# Fitting an antibody to an HxlR family regulator

A lysine projects from a helix at the heart of this site, offering a long hydrocarbon stem to pack against and a charged tip for hydrogen bonds. It belongs to our target, an HxlR family transcriptional regulator from Paenibacillaceae. Our binder is an antibody Fv, numbered sequentially along each chain.

Target: MKEFDVSCIETISEVLQFLSGKWTFLVITELLKEPQRFNQLRRNLGNVNTKGLTDTLRNLEEHQMIRREVFPTVPVTVEYSITDKGKAFSDIFTEINRWKKEWDLKLVTH

Starting design: VH: QVQLQQSGAELMKPGASVKISCKSTGYTINDDIMEWIKQRPGHGLEWIGEIVPGYLIINYNEKFKGKATFTADTSSNTAYMQLSSLTFEDSAVYYCARIPLSGESNAMDYWGQGTSVTVSS VL: DIVMTQSPSSLSASLGGRVTITCKASQDIEKYLGWYQHRPGKGPRLLIHYTSELAPGIPSRFSGGGSGRDYSFNISNLEPEDIATYYCLQGVSFFTFGGGTKLEIK

This is the structural model for those sequences.
Amino acid sequence: MKEFDVSCIETISEVLQFLSGKWTFLVITELLKEPQRFNQLRRNLGNVNTKGLTDTLRNLEEHQMIRREVFPTVPVTVEYSITDKGKAFSDIFTEINRWKKEWDLKLVTH
Amino acid sequence: QVQLQQSGAELMKPGASVKISCKSTGYTINDDIMEWIKQRPGHGLEWIGEIVPGYLIINYNEKFKGKATFTADTSSNTAYMQLSSLTFEDSAVYYCARIPLSGESNAMDYWGQGTSVTVSS
Amino acid sequence: DIVMTQSPSSLSASLGGRVTITCKASQDIEKYLGWYQHRPGKGPRLLIHYTSELAPGIPSRFSGGGSGRDYSFNISNLEPEDIATYYCLQGVSFFTFGGGTKLEIK
């Protein structure tokens, strides 16, 4: 087992903090499927409130996990899509899931 | 100091359109959510919809789709609501209200003074 | 749509007294509930957000509570300035106001 130094703890803590939002993981999951518009995301997440979803999208954009694109259609079209950085993060979710499933099987033994 | 100043009272004919303004000072409308609220005489408050100018988000209560249209002019820091095809049912006081995107509250912390619209033949 | 049932529709109380207003939602609103005061001739004023959090500058004689579908609002030590109509507002999915409670002080 490798010991975490202060720099490593700070780096991991930053990531955990920006992932702590109620909708953050679910927005990432939705955008891994396809690019979506705001109201598409709202519906797919169970009609989250506008402030909550807007805050989540802003936070993810500031951390370069997603991209917001404005298209000059009539009316204007705005789409959200996952970036390469965001796609790469899905490997971490896969490992969390593997760890959880492994330990759930261990704890179900009689 | 945050303030929302609405345009003055309107006396309108059925079938006309009216545009209500909500000028904000003390903050930039681009940074927050603007909500629109209706109050008919003898009735309570009713949510019409919202605009988030900085994110190009507009949402309408289903009851007001086709009736209300929201726009914003960030250079004048002013939000607008247009009501089309006016009927007697549109006679009401209309409010704008702000929800800050900063912080954790989903609450309307500052309100305009209201704009009275009267529709009569 | 989420329906907000506010009770009572009107009430009368004495100066220095206490009143309680309730709102019941048609579904769980996850504490996304605010309370607003509307005095005649003025715009509404936020009193309480997120069920129990006082807005800036609002005195502690106003209070709120609840969870799930059931919420309450209290005013203690009633003052003449408290003559108003009070509304609850859910903000979990868009917005729905309660029907309002008109408060009079005798």
């Amino acid at each position: 087992m490798k010991e975490f130094d202060v720099s490593c703890i700070e780096t991991i803590s930053e990531v955990l903090q920006f992932l702590s939002g109620k909708w953050t993981f679910l927005v990432i999951t939705e955008l891994l499927k396809e690019p979506q518009r705001f109201n598409q995301l709202r519906r797919n997440l169970g009609n989250v409130n506008t402030k909550g979803l807007t805050d989540t999208l802003r936070n993810l954009e500031e951390h370069q996990m997603i991209r917001r694109e404005v298209f000059p259609t009539v009316p204007v079209t705005v789409e959200y899509s996952i970036t390469d950085k965001g796609k790469a993060f899905s490997d971490i979710f896969t490992e969390i899931n593997r760890w959880k499933k492994e330990w759930d099987l261990k704890l179900v033994t009689h | 100091q945050v303030q929302l100043q609405q345009s003055g009272a309107e006396l309108m004919k059925p079938g006309a359109s009216v545009k209500i303004s909500c000028k904000s000072t003390g903050y930039t409308i681009n940074d927050d959510i603007m909500e629109w609220i209706k109050q008919r005489p003898g009735h309570g408050l009713e949510w019409i919809g919202e605009i988030v100018p900085g994110y190009l988000i507009i949402n309408y209560n289903e009851k007001f789709k086709g009736k209300a249209t929201f726009t914003a002019d960030t250079s004048s820091n002013t939000a607008y609501m247009q009501l089309s095809s006016l009927t007697f049912e549109d006679s009401a006081v209309y409010y704008c209200a702000r929800i800050p995107l900063s912080g954790e509250s989903n609450a309307m912390d500052y309100w305009g003074q209201g704009t009275s619209v009267t529709v009569s033949s | 749509d989420i329906v907000m049932t506010q009770s009572p529709s009107s009430l009368s109380a004495s100066l220095g007294g206490r009143v309680t207003i309730t709102c019941k939602a048609s579904q769980d609103i996850e504490k996304y509930l605010g309370w607003y005061q509307h005095r005649p001739g003025k715009g509404p004023r936020l009193l309480i957000h997120y069920t129990s959090e006082l807005a800036p500058g609002i005195p502690s004689r106003f209070s709120g509570g609840g969870s799930g579908r059931d919420y309450s609002f209290n005013i203690s030590n009633l003052e003449p300035e408290d003559i108003a109509t009070y509304y609850c507002l859910q903000g979990v999915s868009f917005f729905t106001f309660g029907g309002g409670t008109k408060l009079e002080i005798k």

That lysine is the target's K51, and the antibody's CDR-H3 loop gathers around it. Every structure and binding effect here is calculated, and only experiments could confirm them.

## Design 1

We begin with heavy-chain I99V and light-chain V92Y and F94V. I99 grazes the target's K51, V92 brushes its N47–N49 loop, and F94 packs against its R42.

The trio is predicted to strengthen binding and becomes the running best. Y92 hydrogen-bonds through its backbone to target N49, while both new valines make only glancing contact. Heavy-chain I58 gains a backbone bond to target N39, and heavy-chain N59 switches its bonding from target N39 and T50 to R42. No single substitution can take the credit.

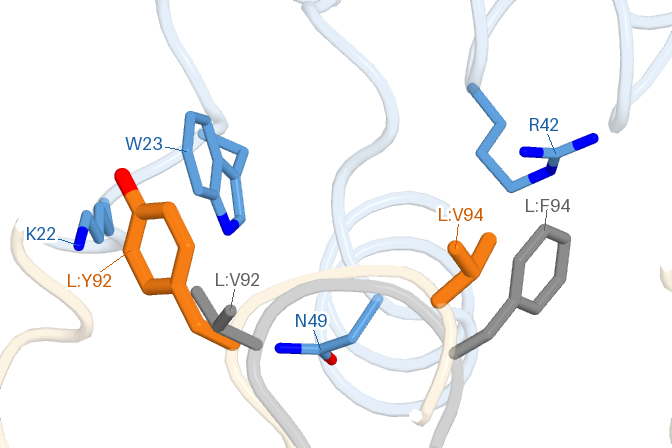
Light-chain V92Y and F94V near target K22, W23, R42 and N49, with old side chains gray, new ones orange and target residues blue. Throughout, dashed lines are the polar contacts of just the one model drawn; the text follows the consensus of the predictions, so the two can differ.

## Design 2

Next come light-chain E30K and V94G. E30 forms a salt bridge with target K22, and V94 skims target R42 and N47.

Predicted binding is about the same, so the running best stays. The bridge disappears, G94 only brushes N47, and the pose shifts. Even this charge reversal is tolerated, suggesting that the bridge contributes little.

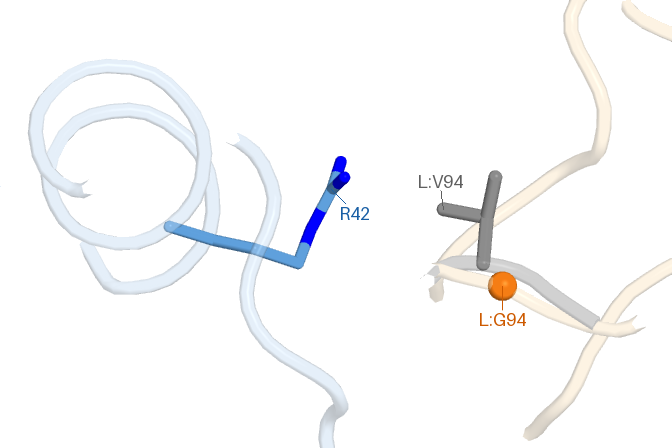
Light-chain V94G near target R42.

## Design 3

Now take heavy-chain Y55E with light-chain E30G. Y55, in CDR-H2, rests on target T54 and bonds through its backbone to R68; E30 pairs with target K22.

The pair leaves predicted binding essentially unchanged and is set aside. E55 adds salt bridges to target R58 and R68, while G30 loses contact. Gain and loss may cancel, or both may be small.

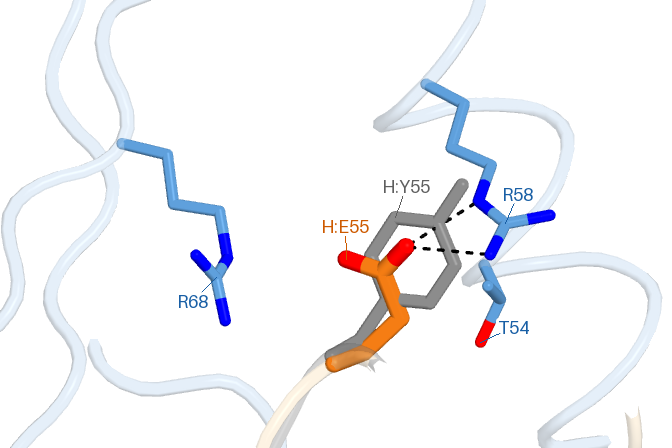
Heavy-chain Y55E with target T54, R58 and R68.

## Design 4

Heavy-chain Y55F removes the hydroxyl from the ring lying on target T54. Light-chain Y92E replaces the residue whose backbone bonds to target N49.

This design is predicted to weaken binding. Both backbone bonds survive, F55 packs on target T54 and R58, and E92 bridges to target K22. Heavy-chain I33 slips off target T50, but otherwise the contacts explain little.

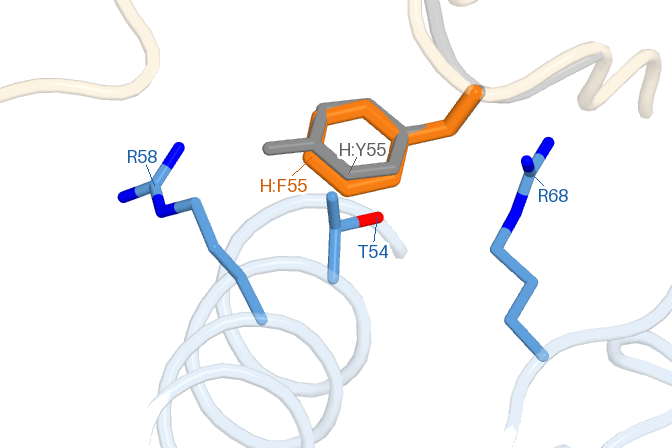
Heavy-chain Y55F with target T54, R58 and R68.

## Design 5

Here we combine heavy-chain I57P and G103A with light-chain S93K. I57 packs against target F38, G103's backbone bonds to target K51, and S93 bonds to the backbone of target N47.

Together they are predicted to weaken binding sharply. The antibody adopts a different pose without those contacts, and P57 lands on target P72. Proline may distort CDR-H2, or alanine may crowd a turn that needs glycine.

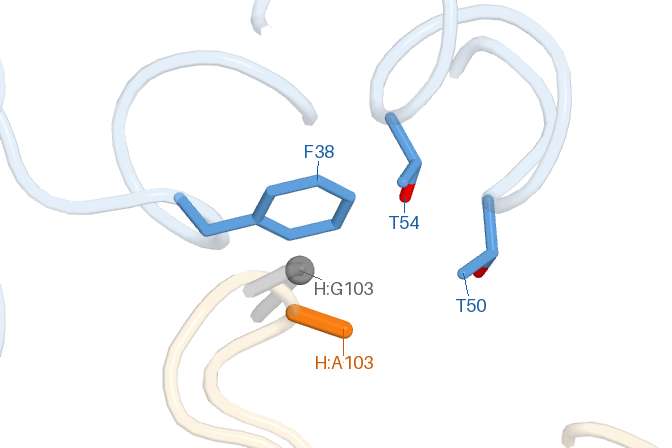
Heavy-chain G103A near target F38, T50 and T54, with the old binder laid onto the new pose.

## Design 6

Consider heavy-chain I57L and light-chain S93P, again at the positions touching target F38 and N47.

Predicted binding weakens greatly, and no reliable pose emerges, so we cannot read new contacts. Proline removes serine's hydroxyl and constrains CDR-L3, while leucine branches differently from isoleucine. Either could matter.

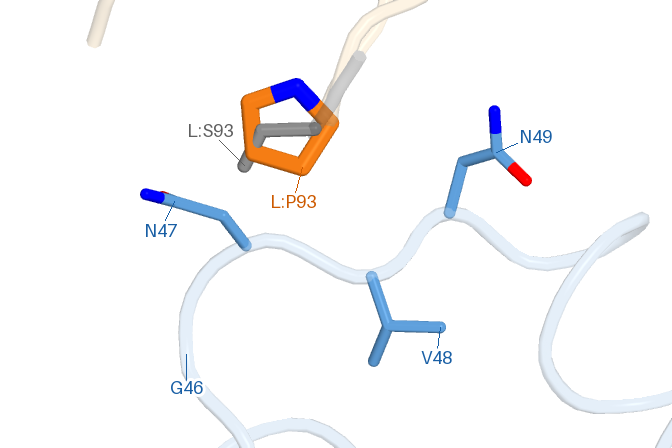
Light-chain S93P beside target G46, N47, V48 and N49.

## Design 7

We turn to heavy-chain I58D and S102G. The old residues bond through their backbones to target N39 and K51, respectively.

These substitutions are predicted to strengthen binding, giving a new running best. D58 keeps its bond, and G102 now reaches target D55 as well as K51. Around that lysine, heavy-chain V99 gains packing and S105 a backbone bond, while P100 and L101 lose their bonds. Glycine's flexibility may let the loop settle, though D58 could also contribute.

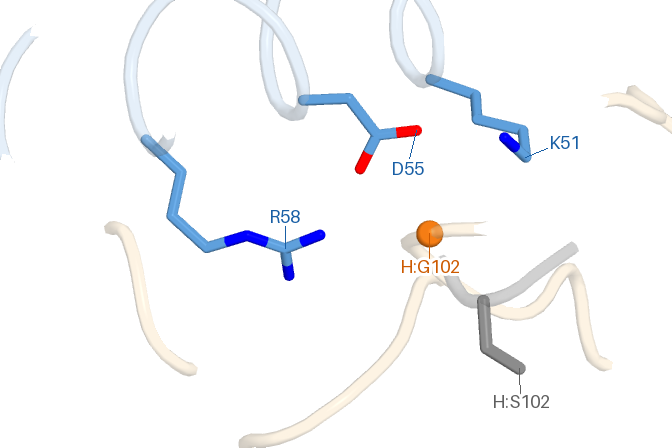
Heavy-chain S102G with target K51, D55 and R58.

## Design 8

Heavy-chain G102T puts a branched side chain where glycine bonds to target K51 and D55. Light-chain Y92F trims the residue bonded to target N49.

Predicted binding barely moves, and we keep the running best. T102 holds K51 but loses D55, so glycine appears not to be essential. F92 retains its backbone bond, which needs no tyrosine hydroxyl.

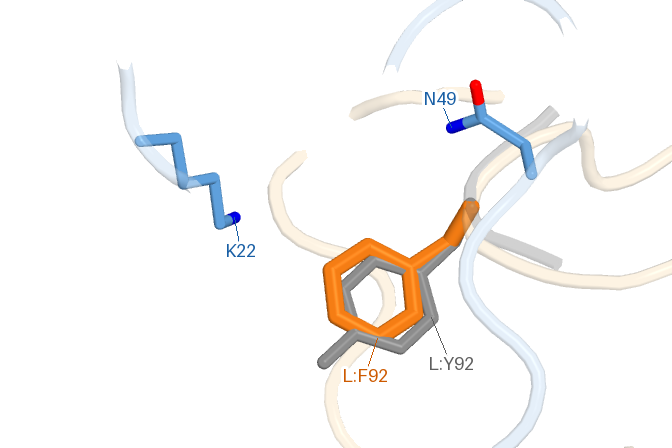
Light-chain Y92F with target K22 and N49.

## Design 9

Heavy-chain L56Q and L101N make two leucines polar. L56 lies against target V78, and L101 against target K51 and T54.

The pair is predicted to weaken binding severely. Q56 still touches V78, but N101 moves to target R58, and bonds to target R68 and K51 rearrange. Light-chain S93 also releases target N47. Amides probably cover these nonpolar patches less well than leucines.

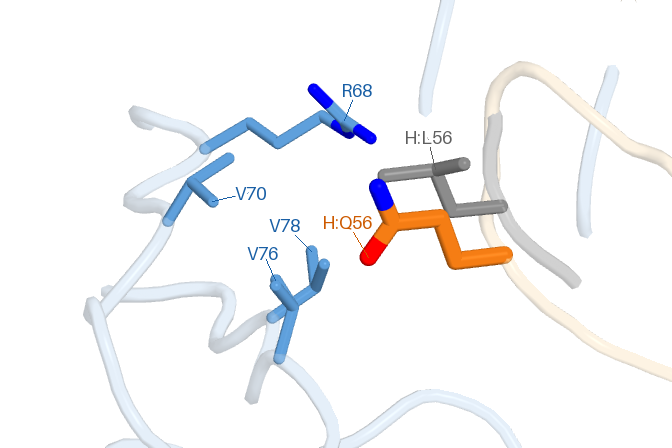
Heavy-chain L56Q with target R68, V70, V76 and V78.

## Design 10

Now we try heavy-chain Y55L and I57Y. Y55 currently covers target T54 and R58, while I57 meets target F38.

The result is weaker predicted binding. Y57 keeps F38 and adds packing on target N39 and T50, with hydrogen bonds to N39 and R42. However, L55 loses R58, and heavy-chain N59 comes away from R42. The new bonds may not repay the lost packing.

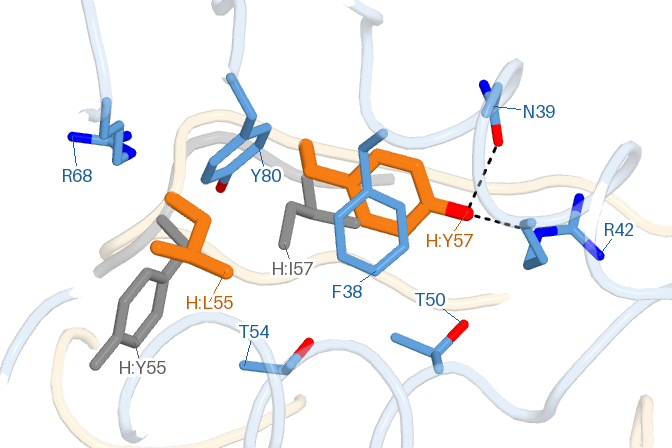
Heavy-chain Y55L and I57Y with target F38, N39, R42, T50, T54, R68 and Y80.

## Design 11

Heavy-chain G54D and G103D introduce acids. G54 just brushes target R68, and G103's backbone bonds to target K51.

This design is predicted to weaken binding substantially. D103 keeps its bond and even forms a salt bridge with K51, but neighboring G102 lets go, and D54 gains nothing. Glycine permits backbone angles that strain other residues, which may outweigh the attraction of opposite charges.

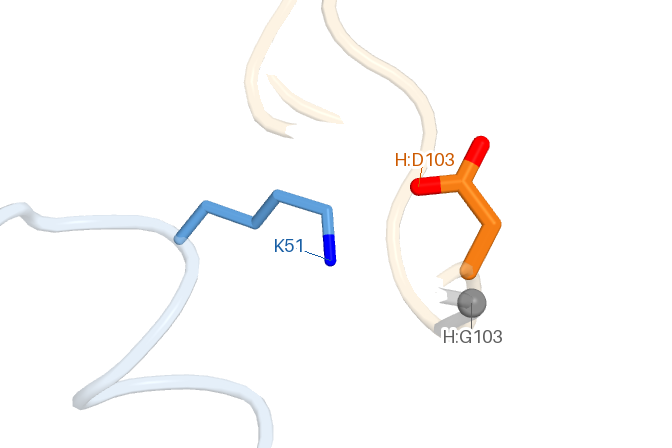
Heavy-chain G103D with target K51.

## Design 12

Heavy-chain Y55W enlarges the ring over target T54 and R58. Light-chain E30D shortens the acid paired with target K22.

We see no clear change in predicted binding, and neither is kept. W55 extends its packing to target R68, and D30 preserves the bridge. There seems to be room for a larger ring, with little reward.

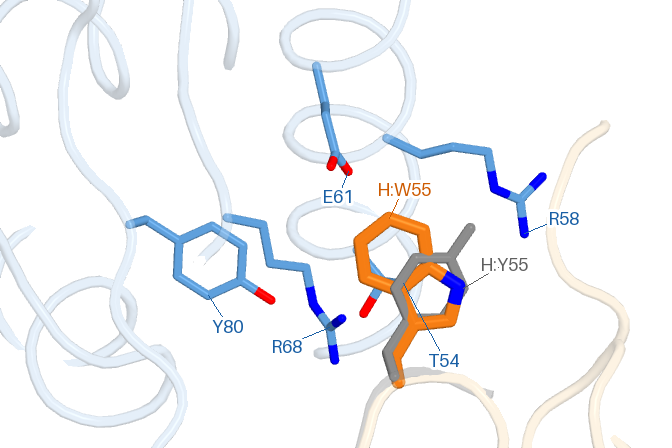
Heavy-chain Y55W with target T54, R58, E61, R68 and Y80.

## Design 13

Next are heavy-chain E50D and light-chain Y32G. E50 packs and hydrogen-bonds against target T50, while Y32 grazes target K22.

Predicted binding holds level, so the running best stands. D50 keeps both interactions, G32 loses contact, and heavy-chain N59 gains a bond to T50. Either acid apparently serves, and the tyrosine looks dispensable.

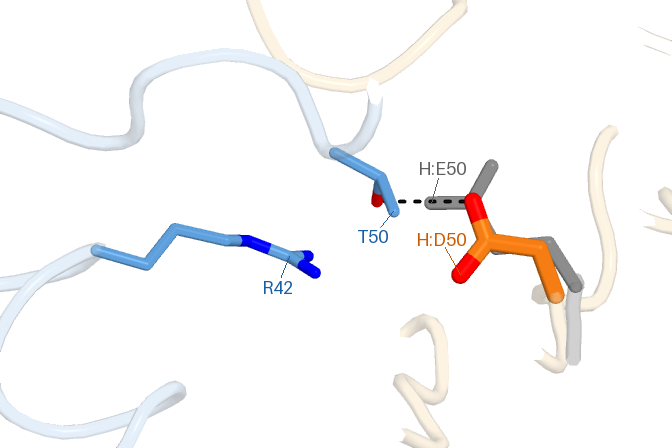
Heavy-chain E50D with target R42 and T50.

## Design 14

Light-chain G91F and Y92F change adjacent CDR-L3 residues, both bonded through their backbones to target N49.

They are predicted to weaken binding. F91 keeps its bond, but F92 loses its own, light-chain S93 releases target N47, and heavy-chain G103 releases K51. Since Y92F was tolerated in design 8, added bulk at position 91 is the likelier cause.

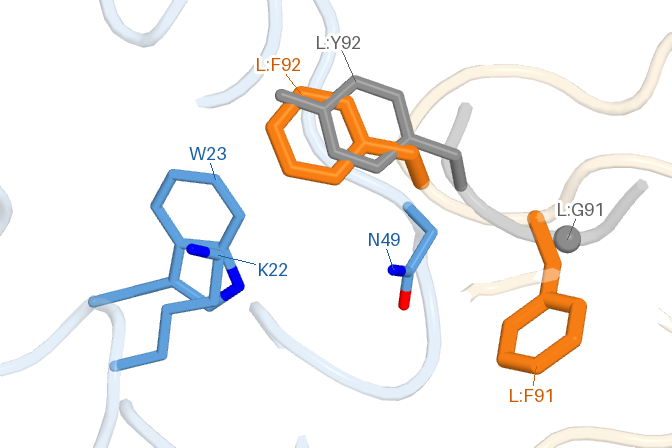
Light-chain G91F and Y92F with target K22, W23 and N49.

## Design 15

Take heavy-chain I33A and G102F. I33, in CDR-H1, packs against target T50 and K51; G102 bonds to target K51 and D55.

Predicted binding drops steeply. A33 makes no lasting contact, F102 trades its bonds for packing on target R58, and heavy-chain V99 and S105 disengage from K51. Alanine may leave a gap while the ring displaces the loop.

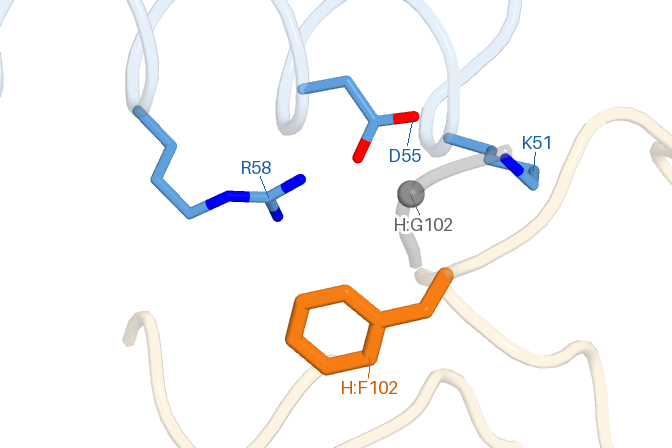
Heavy-chain G102F with target K51, D55 and R58.

## Design 16

Heavy-chain Y55D and light-chain Y32E replace tyrosines with acids. Y55 packs on target T54 and R58 and bonds to R68; Y32 skims target K22.

The pair is predicted to strengthen binding and becomes the running best. Heavy-chain D55 keeps the backbone bond and forms a salt bridge with R58, which also gains bonds from the backbones of heavy-chain N30 and D31. Heavy-chain G102 and S105 lose their bonds to target K51. E32 has no stable contact, so the network around R58 is the likelier explanation, though E32 could help through longer-range attraction.

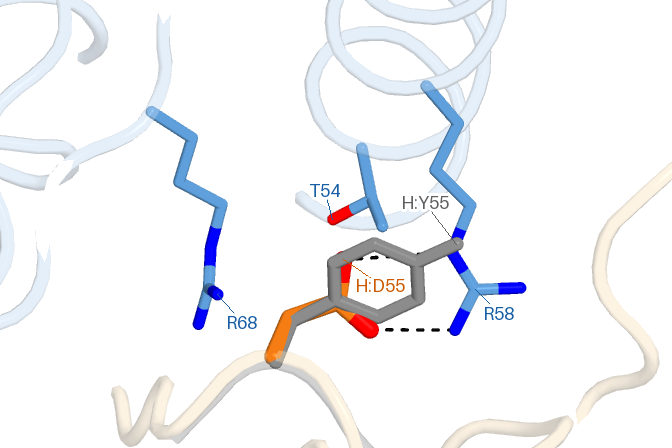
Heavy-chain Y55D with target T54, R58 and R68.

## Design 17

Heavy-chain D55I replaces the acid engaging target R58 and R68. Heavy-chain L101P replaces the leucine against target K51 and T54.

These substitutions are predicted to weaken binding drastically. In a different pose, I55 meets target V70 and P101's backbone bonds to R68. Losing the charge, stiffening CDR-H3, or both may undo the earlier arrangement.

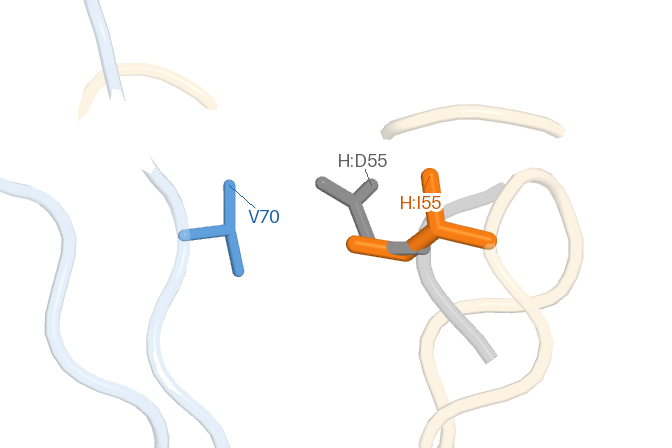
Heavy-chain D55I near target V70, with the old binder laid onto the new pose.

## What this target wants

The overall best is design 16, with a confidently modelled interface and much stronger predicted binding than the start. It carries heavy-chain Y55D, I58D, I99V and S102G, and light-chain Y32E, V92Y and F94V.

Final design: VH: QVQLQQSGAELMKPGASVKISCKSTGYTINDDIMEWIKQRPGHGLEWIGEIVPGDLIDNYNEKFKGKATFTADTSSNTAYMQLSSLTFEDSAVYYCARVPLGGESNAMDYWGQGTSVTVSS VL: DIVMTQSPSSLSASLGGRVTITCKASQDIEKELGWYQHRPGKGPRLLIHYTSELAPGIPSRFSGGGSGRDYSFNISNLEPEDIATYYCLQGYSVFTFGGGTKLEIK

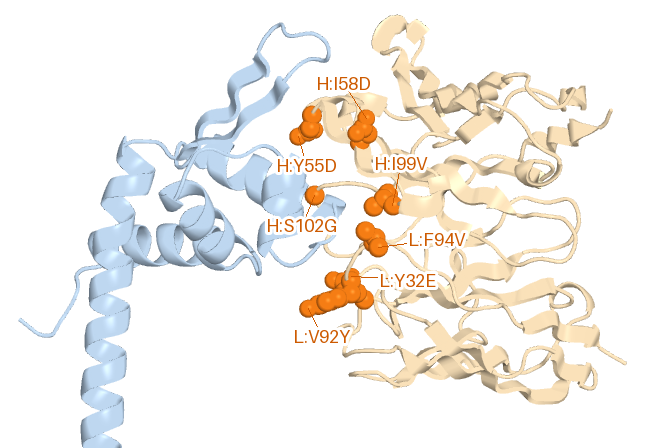
The final complex, with the target pale blue, the binder pale orange and side chains that differ from the start as orange spheres.

Most substitutions came in company, so our lessons are inferences. The predictions favor surrounding target K51 with nonpolar heavy-chain I33, V99 and L101, alongside glycine at 103 and a small residue at 102. They favor aspartate at heavy-chain 55 for target R58, either acid at 50 for T50, leucine at 56 for V78, and isoleucine at 57 for F38.

On the light chain, they favor glycine at 91, an aromatic at 92 and serine at 93, hydrogen-bonding along the target's N47–N49 loop. The salt bridge to target K22 appears optional.

They disfavor prolines at these contacts, polar replacements for the leucines, bulk at heavy-chain 102 or light-chain 91, and acids in place of heavy-chain G54 and G103. Here, preserving loop shape seems to matter more than simply adding a salt bridge.